# Mutating a minibinder against a bacterial Aha1-like protein

The target is a bacterial protein containing an Activator of Hsp90 ATPase homologue 1/2-like C-terminal domain, and the binder is a 63-residue miniprotein.

Target sequence: MNAVAQVVAKAEMLIRRPIAEVFEAFVDPAITARFWFSRGDARLEAGKRLRWHWDMYGVSQEIEVKDLQTNRRILIEWPNGDSNPSQVEWLFEELPGAGTFVSIRNSGFVGTPEEVIPRVVDATEGFTLVLAGLKACLEHGIALNLVADRFPRGLDG

Starting binder: GPTTEREQAEYFIRALEAIDPRYFTAREAEALELLKRKFARNTITFMDLARLIRLYQVVKARE

Predicted structure:
């Protein structure tokens, strides 16, 4: 039994831009760094391991790209403490006349509820901030610095 | 070398513990104790690591 392994962090948002532009914003680290991490080693490419850097916090994270389907899907593995990596999946859907609906799901968490719930809560918040920053960036040309501004004092609050 | 969320958290917790307590506000001291409890229970998240490092930067700047 592993009811906790079925818990999924999810963030979704309509981005009022063409699907190729929205997809590319997550593939090209020069674009992604405008709203999420501060730099990435390379473009996403299926089967590759890459490092993302949040220089505003002095941390970095290696991720592995598992699947990349142009304008449809990105799947990566994200480290999950001492457990097997969690998975992060982007799905992209064109909504005719409106733009691109982006769904980000982080799943595969393993552990006790005490271990898993905070990771799910944090991932939900984190990816929601990422989508909000993306929306500001692509639709309005505005850098909101949401990632850096979440913990300006290192405190919750 | 390899640097996991847990290894980085340990490093910054020890670094914060080495700073004289008078450089901490009450809220900052409480935050450190909370993060130490999360570290001990193996519940530190990537977001918690970001909190910990920023806390270090803020407190260290006063030293």
């Amino acid at each position: 039994m592993n009811a906790v392994a079925q818990v999924v962090a999810k963030a979704e948002m309509l981005i009022r831009r063409p699907i190729a532009e929205v997809f590319e914003a997550f593939v090209d680290p020069a674009i992604t760094a405008r709203f999420w991490f501060s730099r990435g080693d390379a473009r996403l490419e299926a089967g590759k391991r890459l490092r993302w850097h949040w220089d505003m916090y002095g941390v970095s994270q290696e991720i592995e790209v598992k699947d990349l389907q142009t304008n449809r899907r990105i799947l990566i593995e994200w480290p999950n403490g001492d457990s097997n990596p969690s998975q992060v999946e982007w799905l992209f859907e064109e909504l005719p006349g409106a733009g691109t609906f982006v769904s980000i799901r982080n799943s595969g968490f393993v552990g006790t509820p005490e271990e898993v719930i905070p990771r799910v809560v944090d991932a939900t918040e984190g990816f929601t901030l990422v989508l909000a920053g993306l929306k500001a960036c692509l639709e309005h040309g505005i850098a909101l610095n949401l990632v850096a501004d979440r913990f300006p004092r290192g405190l919750d609050g | 070398g390899p640097t996991t969320e847990r290894e980085q958290a340990e490093y910054f917790i020890r670094a914060l513990e080495a700073i004289d307590p008078r450089y901490f506000t009450a809220r900052e001291a409480e935050a450190l104790e909370l993060l130490k409890r999360k570290f001990a229970r193996n519940t530190i998240t990537f977001m918690d690591l970001a909190r910990l490092i920023r806390l270090y930067q803020v407190v260290k700047a006063r030293e």

The site on the target includes a largely hydrophobic stretch around Trp54, Tyr57 and Val59, a helix bearing Glu114, Glu115, Arg119 and Asp122, and the tail from Phe151 onward. All structures and binding outcomes here are computed predictions, not measurements. Each trial mutates the parent, meaning the best binder so far, and is compared with it.

## Glutamine in place of Ile44, valine in place of Met47, asparagine in place of Arg51

Binder Ile44 hydrogen-bonds through its backbone to target Arg119, Met47 rests on target Asp122 and Phe151, and Arg51 on target Phe151 and Asp156. Which direction does binding move with these mutations?

Downward, in the prediction, and the parent stays. No reliable bound arrangement emerges. The shorter side chains at 47 and 51 may leave target Phe151 less covered.

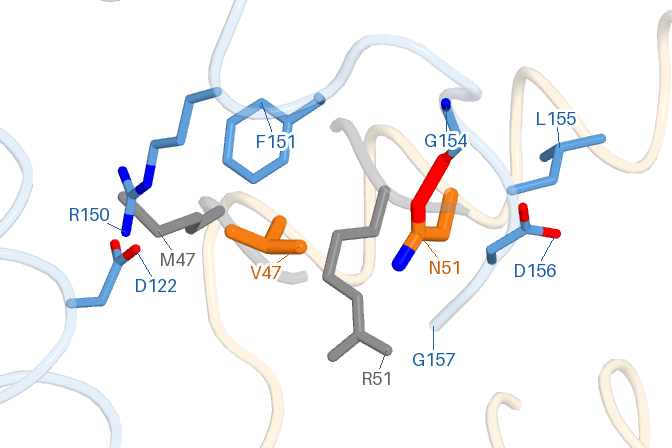
Asparagine in place of Arg51 and valine in place of Met47 near target Asp122 and Phe151, with old side chains gray, new ones orange and target residues blue. The close-ups each come from a single predicted structure, whose polar contacts are dashed; the text counts only contacts that most of the models share.

## Isoleucine in place of Ala31, tryptophan in place of Arg51, methionine in place of Arg54

Binder Ala31 grazes target Leu155, and Arg51 meets target Phe151 and Asp156. Binder Arg54 hydrogen-bonds to the target's Met56 backbone and lies against its Tyr57 and Pro152 through Gly154. Would this variant be a stronger or a weaker candidate?

Much weaker, the prediction suggests, and its placement is uncertain. Methionine cannot reproduce arginine's hydrogen bond, which may account for part of the loss.

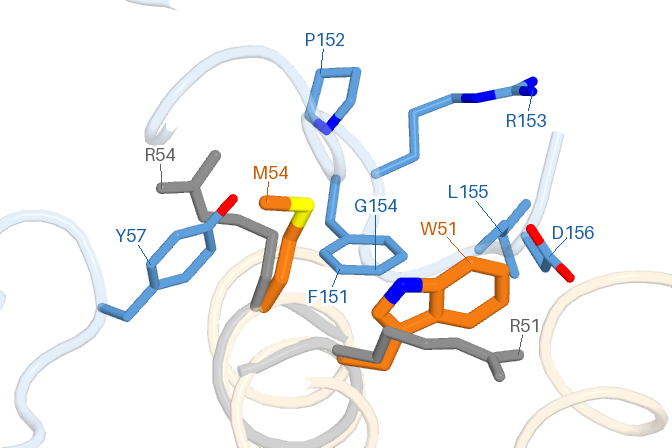
Methionine in place of Arg54 and tryptophan in place of Arg51, overlaid on the parent's pose near target Tyr57 and Phe151.

## Valine in place of Arg41, tyrosine in place of Phe46, glutamate in place of Asp48

Binder Arg41 forms a salt bridge with target Glu114, Phe46 nestles against target Trp54, Val59 and Gln61, and Asp48 sits near the like-charged target Asp122. How does binding change?

Predicted binding erodes sharply, leaving no dependable pose. Tyrosine's hydroxyl may suit the greasy patch poorly, while valine forfeits the salt bridge and glutamate keeps the negative charge.

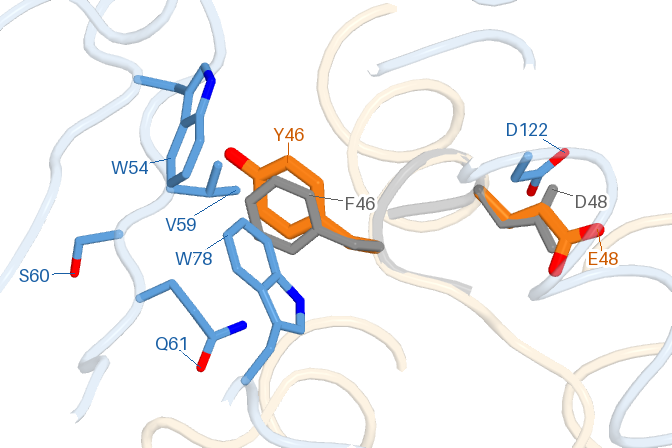
Tyrosine in place of Phe46 and glutamate in place of Asp48, overlaid on the parent's pose near target Trp54 and Asp122.

## Asparagine in place of Arg51, phenylalanine in place of Ile53

Binder Arg51 lies along target Phe151 and Asp156, and Ile53 against target Tyr57 and Val59. If I order this variant, should I expect better or worse binding?

Far worse; computed binding drops, and the binder finds no clear seat. Phenylalanine may crowd target Tyr57, and asparagine may fall short of the tail.

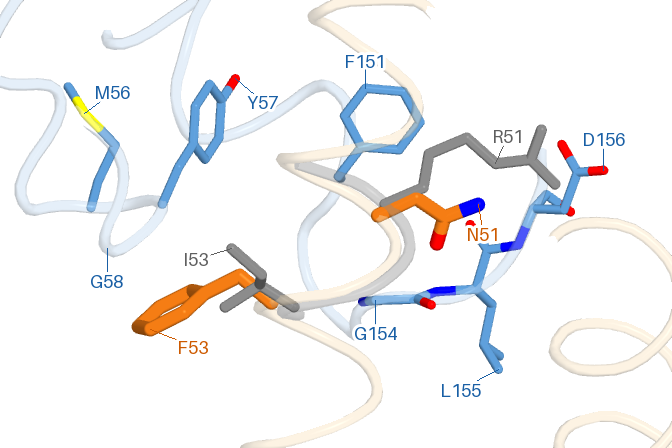
Phenylalanine in place of Ile53 and asparagine in place of Arg51, near target Tyr57 and Phe151.

## Histidine in place of Arg27, serine in place of Phe46, tyrosine in place of Arg51

Binder Arg27 touches target Leu155 near the like-charged target Arg153. Binder Phe46 covers the target's Trp54 patch, and Arg51 meets target Phe151. Which way does binding move?

Steeply downward, as modelled, with no trustworthy contacts to inspect. Losing a large hydrophobic ring to serine is a plausible cause, though it is not tested alone.

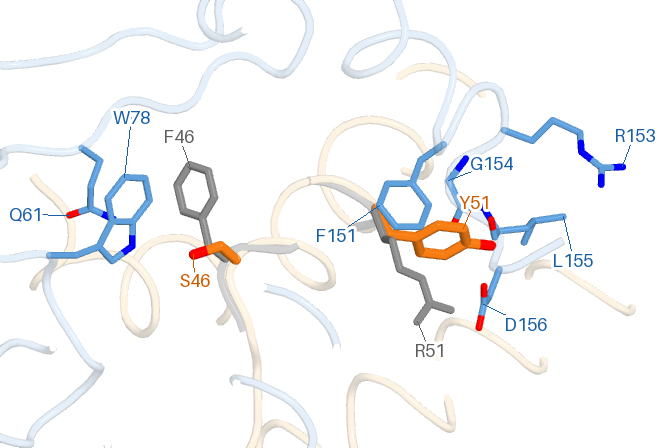
Serine in place of Phe46 and tyrosine in place of Arg51, overlaid on the parent's pose near target Gln61 and Phe151.

## Lysine in place of Thr45, tyrosine in place of Gln57

Binder Thr45 fits against target Pro118, Arg119 and Asp122, hydrogen-bonding to the last, while Gln57 only brushes target Met56 and Tyr57. Is this a stronger or a weaker candidate?

Far weaker, it seems from the prediction, and the pose is unresolved. A long lysine probably cannot copy threonine's close fit against the target helix.

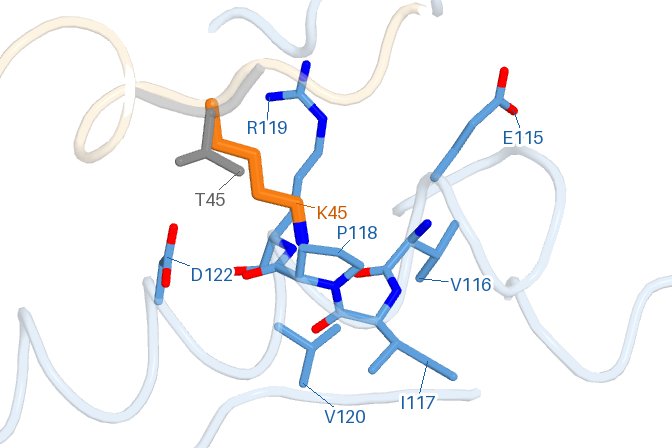
Lysine in place of Thr45, overlaid on the parent's pose near target Pro118, Arg119 and Asp122.

## Tryptophan in place of Glu5, methionine in place of Gln8, alanine in place of Ile53

Binder Glu5 forms a salt bridge with target Arg119, Gln8 skims target Gly58 through Ser60, and Ile53 contacts target Tyr57 and Val59. Briefly, what do these mutations do to binding?

They erode predicted binding severely. No convincing complex forms, so the contacts cannot show which mutation is responsible.

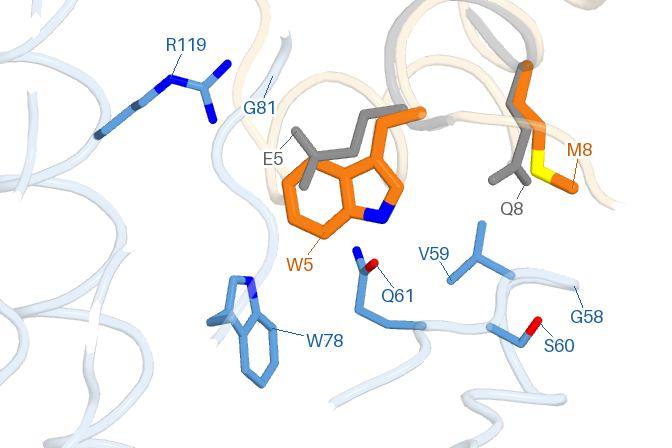
Tryptophan in place of Glu5 and methionine in place of Gln8, overlaid on the parent's pose near target Ser60 and Arg119.

## Histidine in place of Asn42, asparagine in place of Thr45, tyrosine in place of Met47

Binder Asn42 hardly reaches target Asp82 and Glu115, Thr45 hydrogen-bonds to target Asp122, and Met47 spans target Asp122 and Phe151. Before I order it, does this variant look better or worse than the parent?

Much worse; expected binding drops, and its position is in doubt. Asparagine may misalign the hydrogen bond, and a rigid tyrosine may not fit where methionine bends.

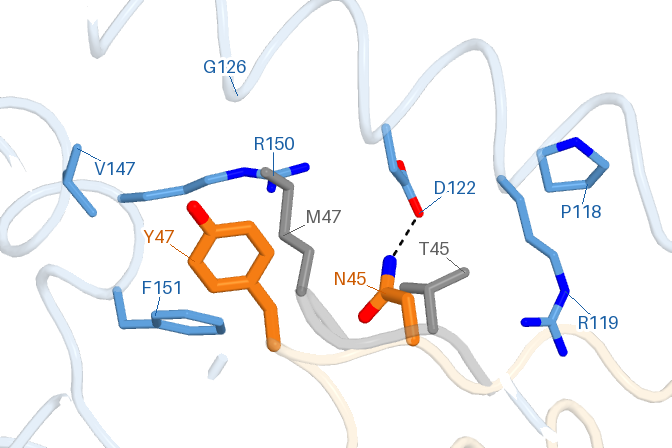
Tyrosine in place of Met47 and asparagine in place of Thr45, near target Asp122 and Phe151.

## Lysine in place of Arg41, alanine in place of Val58

Binder Arg41 pairs with target Glu114, and Val58 leans on target Arg153. In which direction do these mutations move binding?

Downward, by prediction, without a settled pose. Lysine keeps the charge but alters reach and hydrogen-bond geometry, and alanine offers less surface; either could matter.

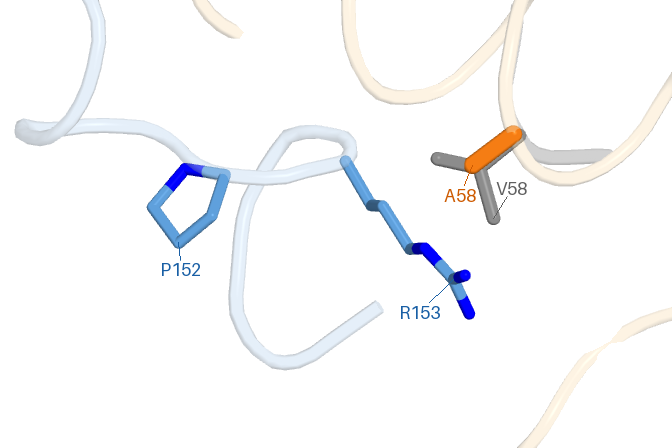
Alanine in place of Val58, beside target Pro152 and Arg153.

## Tyrosine in place of Glu28, glycine in place of Arg54

Binder Glu28 just grazes target Leu155, whereas Arg54 links the target's Met56 and Tyr57 to its tail. Would this make a stronger or a weaker candidate?

A much weaker one, as computed, with no reliable placement. Glycine removes the bridging side chain and tends to loosen helices, making it the likelier cause.

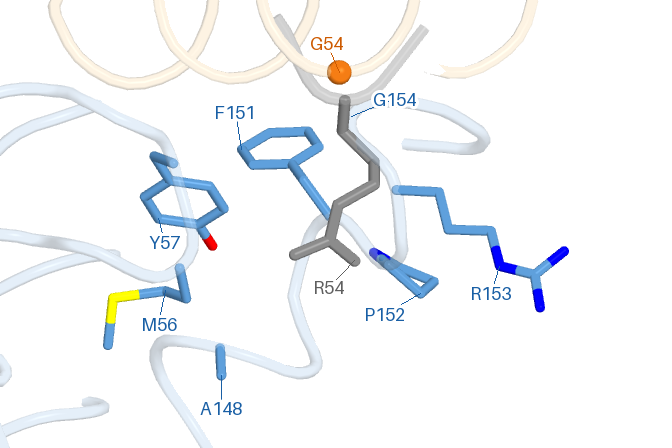
Glycine in place of Arg54, near target Met56, Tyr57 and Pro152.

## Aspartate in place of Ile44, valine in place of Ile53, serine in place of Leu55

Binder Ile44 offers its backbone to target Arg119, Ile53 meets target Tyr57 and Val59, and Leu55 has only faint contact with the target's tail. In short, how is binding affected?

Modelled binding erodes badly, and the pose is uncertain. Polar residues replacing the hydrophobic ones at 44 and 55 might unsettle the binder's own fold.

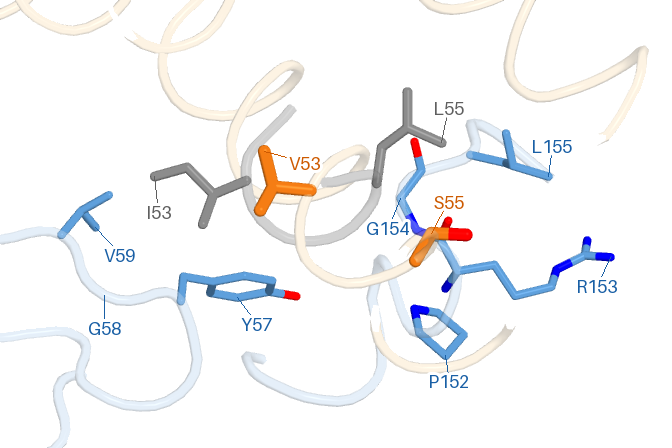
Valine in place of Ile53 and serine in place of Leu55, overlaid on the parent's pose near target Tyr57 and Arg153.

## Arginine in place of Glu5, phenylalanine in place of Ile44, leucine in place of Ala50

The parent is still the starting design, whose Glu5 side chain and Ile44 backbone engage target Arg119 while Ala50 touches target Tyr57. I'm weighing an order: is this variant better or worse?

Far better; predicted binding improves, and it becomes the parent. Binder Leu50 reaches both Tyr57 and Phe151 of the target, Phe44 keeps the backbone bond, and Arg5 gives up the salt bridge for light contact around target Gln61 and Trp78. Binder Asn42 gains hydrogen bonds to target Glu115 and Arg119, though Thr43 loses target Glu115, and Phe46 and Leu49 lose target Val59. Leucine filling space between two aromatic rings is a plausible explanation, but no mutation is isolated.

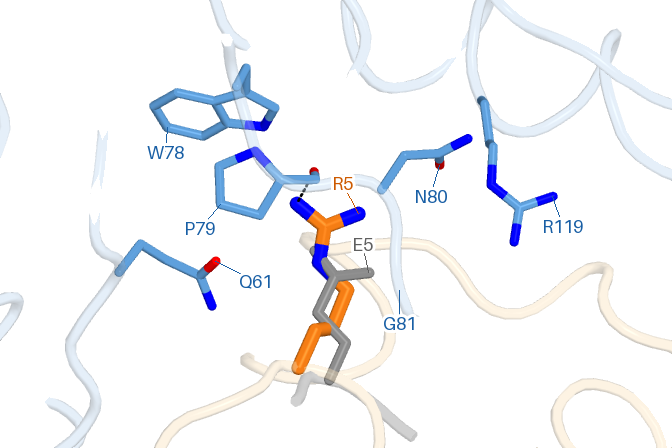
Arginine in place of Glu5, near target Gln61, Trp78 and Arg119.

## Tyrosine in place of Phe44, isoleucine in place of Met47

Binder Phe44 bonds through its backbone to target Arg119, and Met47 now lies against target Asp122, Glu125 and Phe151. Which way does binding go?

Sharply downward in the prediction, with no credible pose. Branched isoleucine may lack methionine's reach, or tyrosine's hydroxyl may be poorly accommodated.

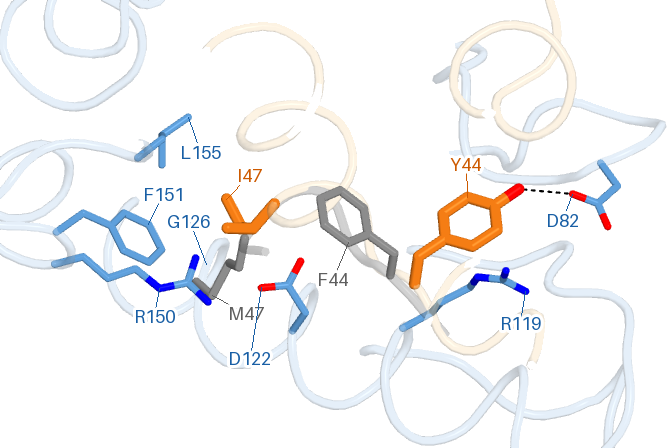
Isoleucine in place of Met47 and tyrosine in place of Phe44, near target Arg119, Asp122 and Phe151.

## Tyrosine in place of Asn42, isoleucine in place of Leu50, glutamate in place of Arg51

Binder Asn42 hydrogen-bonds to target Glu115 and Arg119, Leu50 bridges target Tyr57 and Phe151, and Arg51 covers target Phe151 near the like-charged target Arg150. Is this candidate stronger or weaker?

Much weaker, the prediction indicates, and its contacts are unresolved. Any benefit from reversing the charge may be outweighed by lost hydrogen bonds and poorer packing.

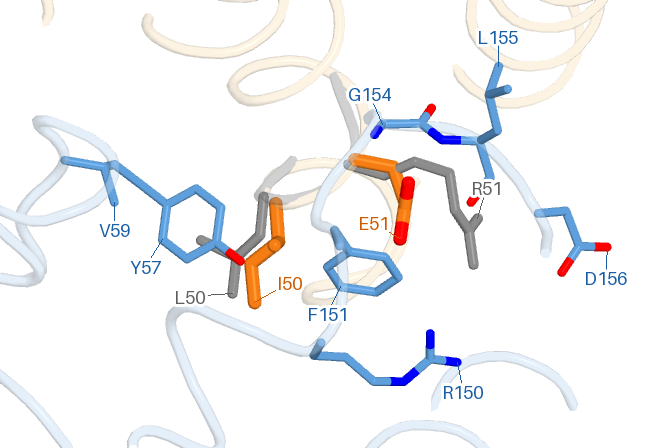
Isoleucine in place of Leu50 and glutamate in place of Arg51, overlaid on the parent's pose near target Tyr57, Arg150 and Phe151.

## Serine in place of Asp20, alanine in place of Ile53

Binder Asp20 sits in a loop with no lasting target contact, and Ile53 rests on target Tyr57. Put simply, how do these mutations change binding?

They boost predicted binding greatly, and both are carried forward. Ser20 still has no steady partner, and Ala53 keeps contact with target Tyr57. Binder Phe12 and Phe46 now meet target Val59, and binder Thr3 gains a backbone hydrogen bond to target Arg51. A smaller residue at 53 may let the surfaces settle closer, although serine could contribute. The same alanine appears in an earlier losing variant, so context seems to matter.

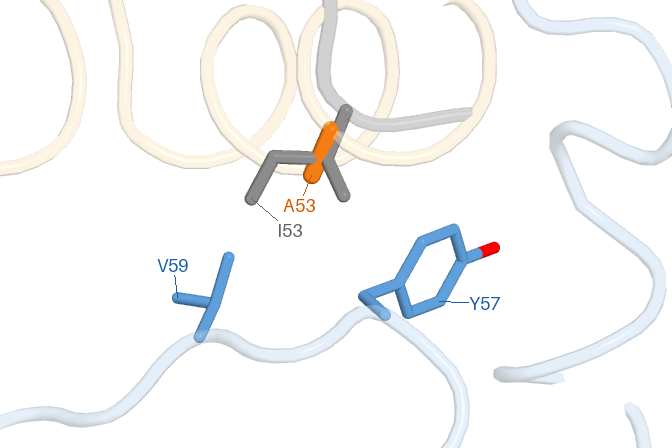
Alanine in place of Ile53, beside target Tyr57 and Val59.

## Alanine in place of Arg41, aspartate in place of Val58

Binder Arg41 now only brushes target Glu115, and Val58 leans on target Arg153. If I order this one, should it bind better or worse than the parent?

Neither; predicted binding is about the same, and the parent stays. Ala41 still skims target Glu115, while Asp58 adds a salt bridge to target Arg153 and a hydrogen bond to the target's Gly154 backbone. Binder Thr25 and Glu28 gain contacts with the tail as Arg27 loses its own, so the changes may cancel.

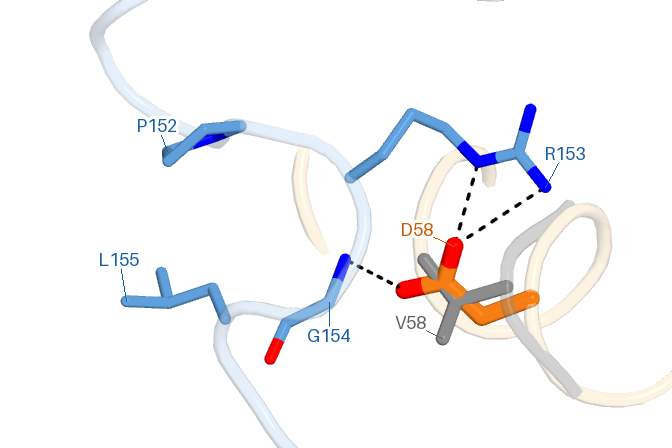
Aspartate in place of Val58, beside target Arg153 and Gly154.

## What does this target want from a binder?

The best design, predicted to bind far better than the start, carries Arg5, Ser20, Phe44, Leu50 and Ala53.

Its sequence: GPTTRREQAEYFIRALEAISPRYFTAREAEALELLKRKFARNTFTFMDLLRLARLYQVVKARE

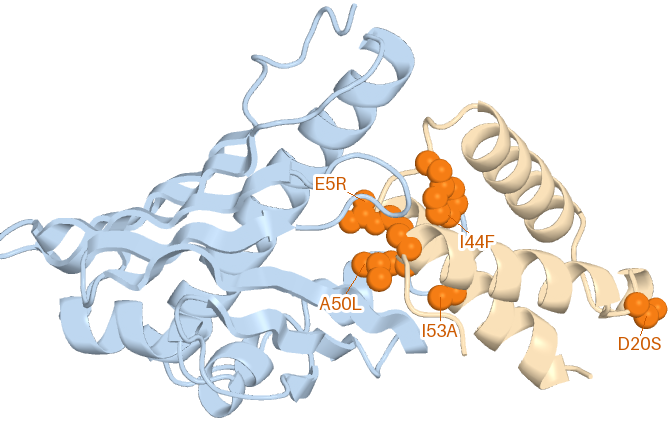
The whole final complex, with the target pale blue, the binder pale orange and side chains that differ from the start as orange spheres.

The predictions favor a hydrophobic face on the binder's third helix: aromatic Phe46 against target Trp54 and Val59, flexible Met47 against target Phe151, and Leu50 between target Tyr57 and Phe151, with a small Ala53 alongside. They also favor long arginines at binder positions 51 and 54 to reach the tail, and compact polar residues, Asn42 and Thr45, to hydrogen-bond with the target's charged helix.

They disfavor the variants that replace binder Thr45, Phe46, Met47, Arg51 or Arg54, even conservatively, although each such mutation comes with others. Salt bridges are a poor guide here: predicted binding rises in a trial that loses one and stays level in a trial that adds one.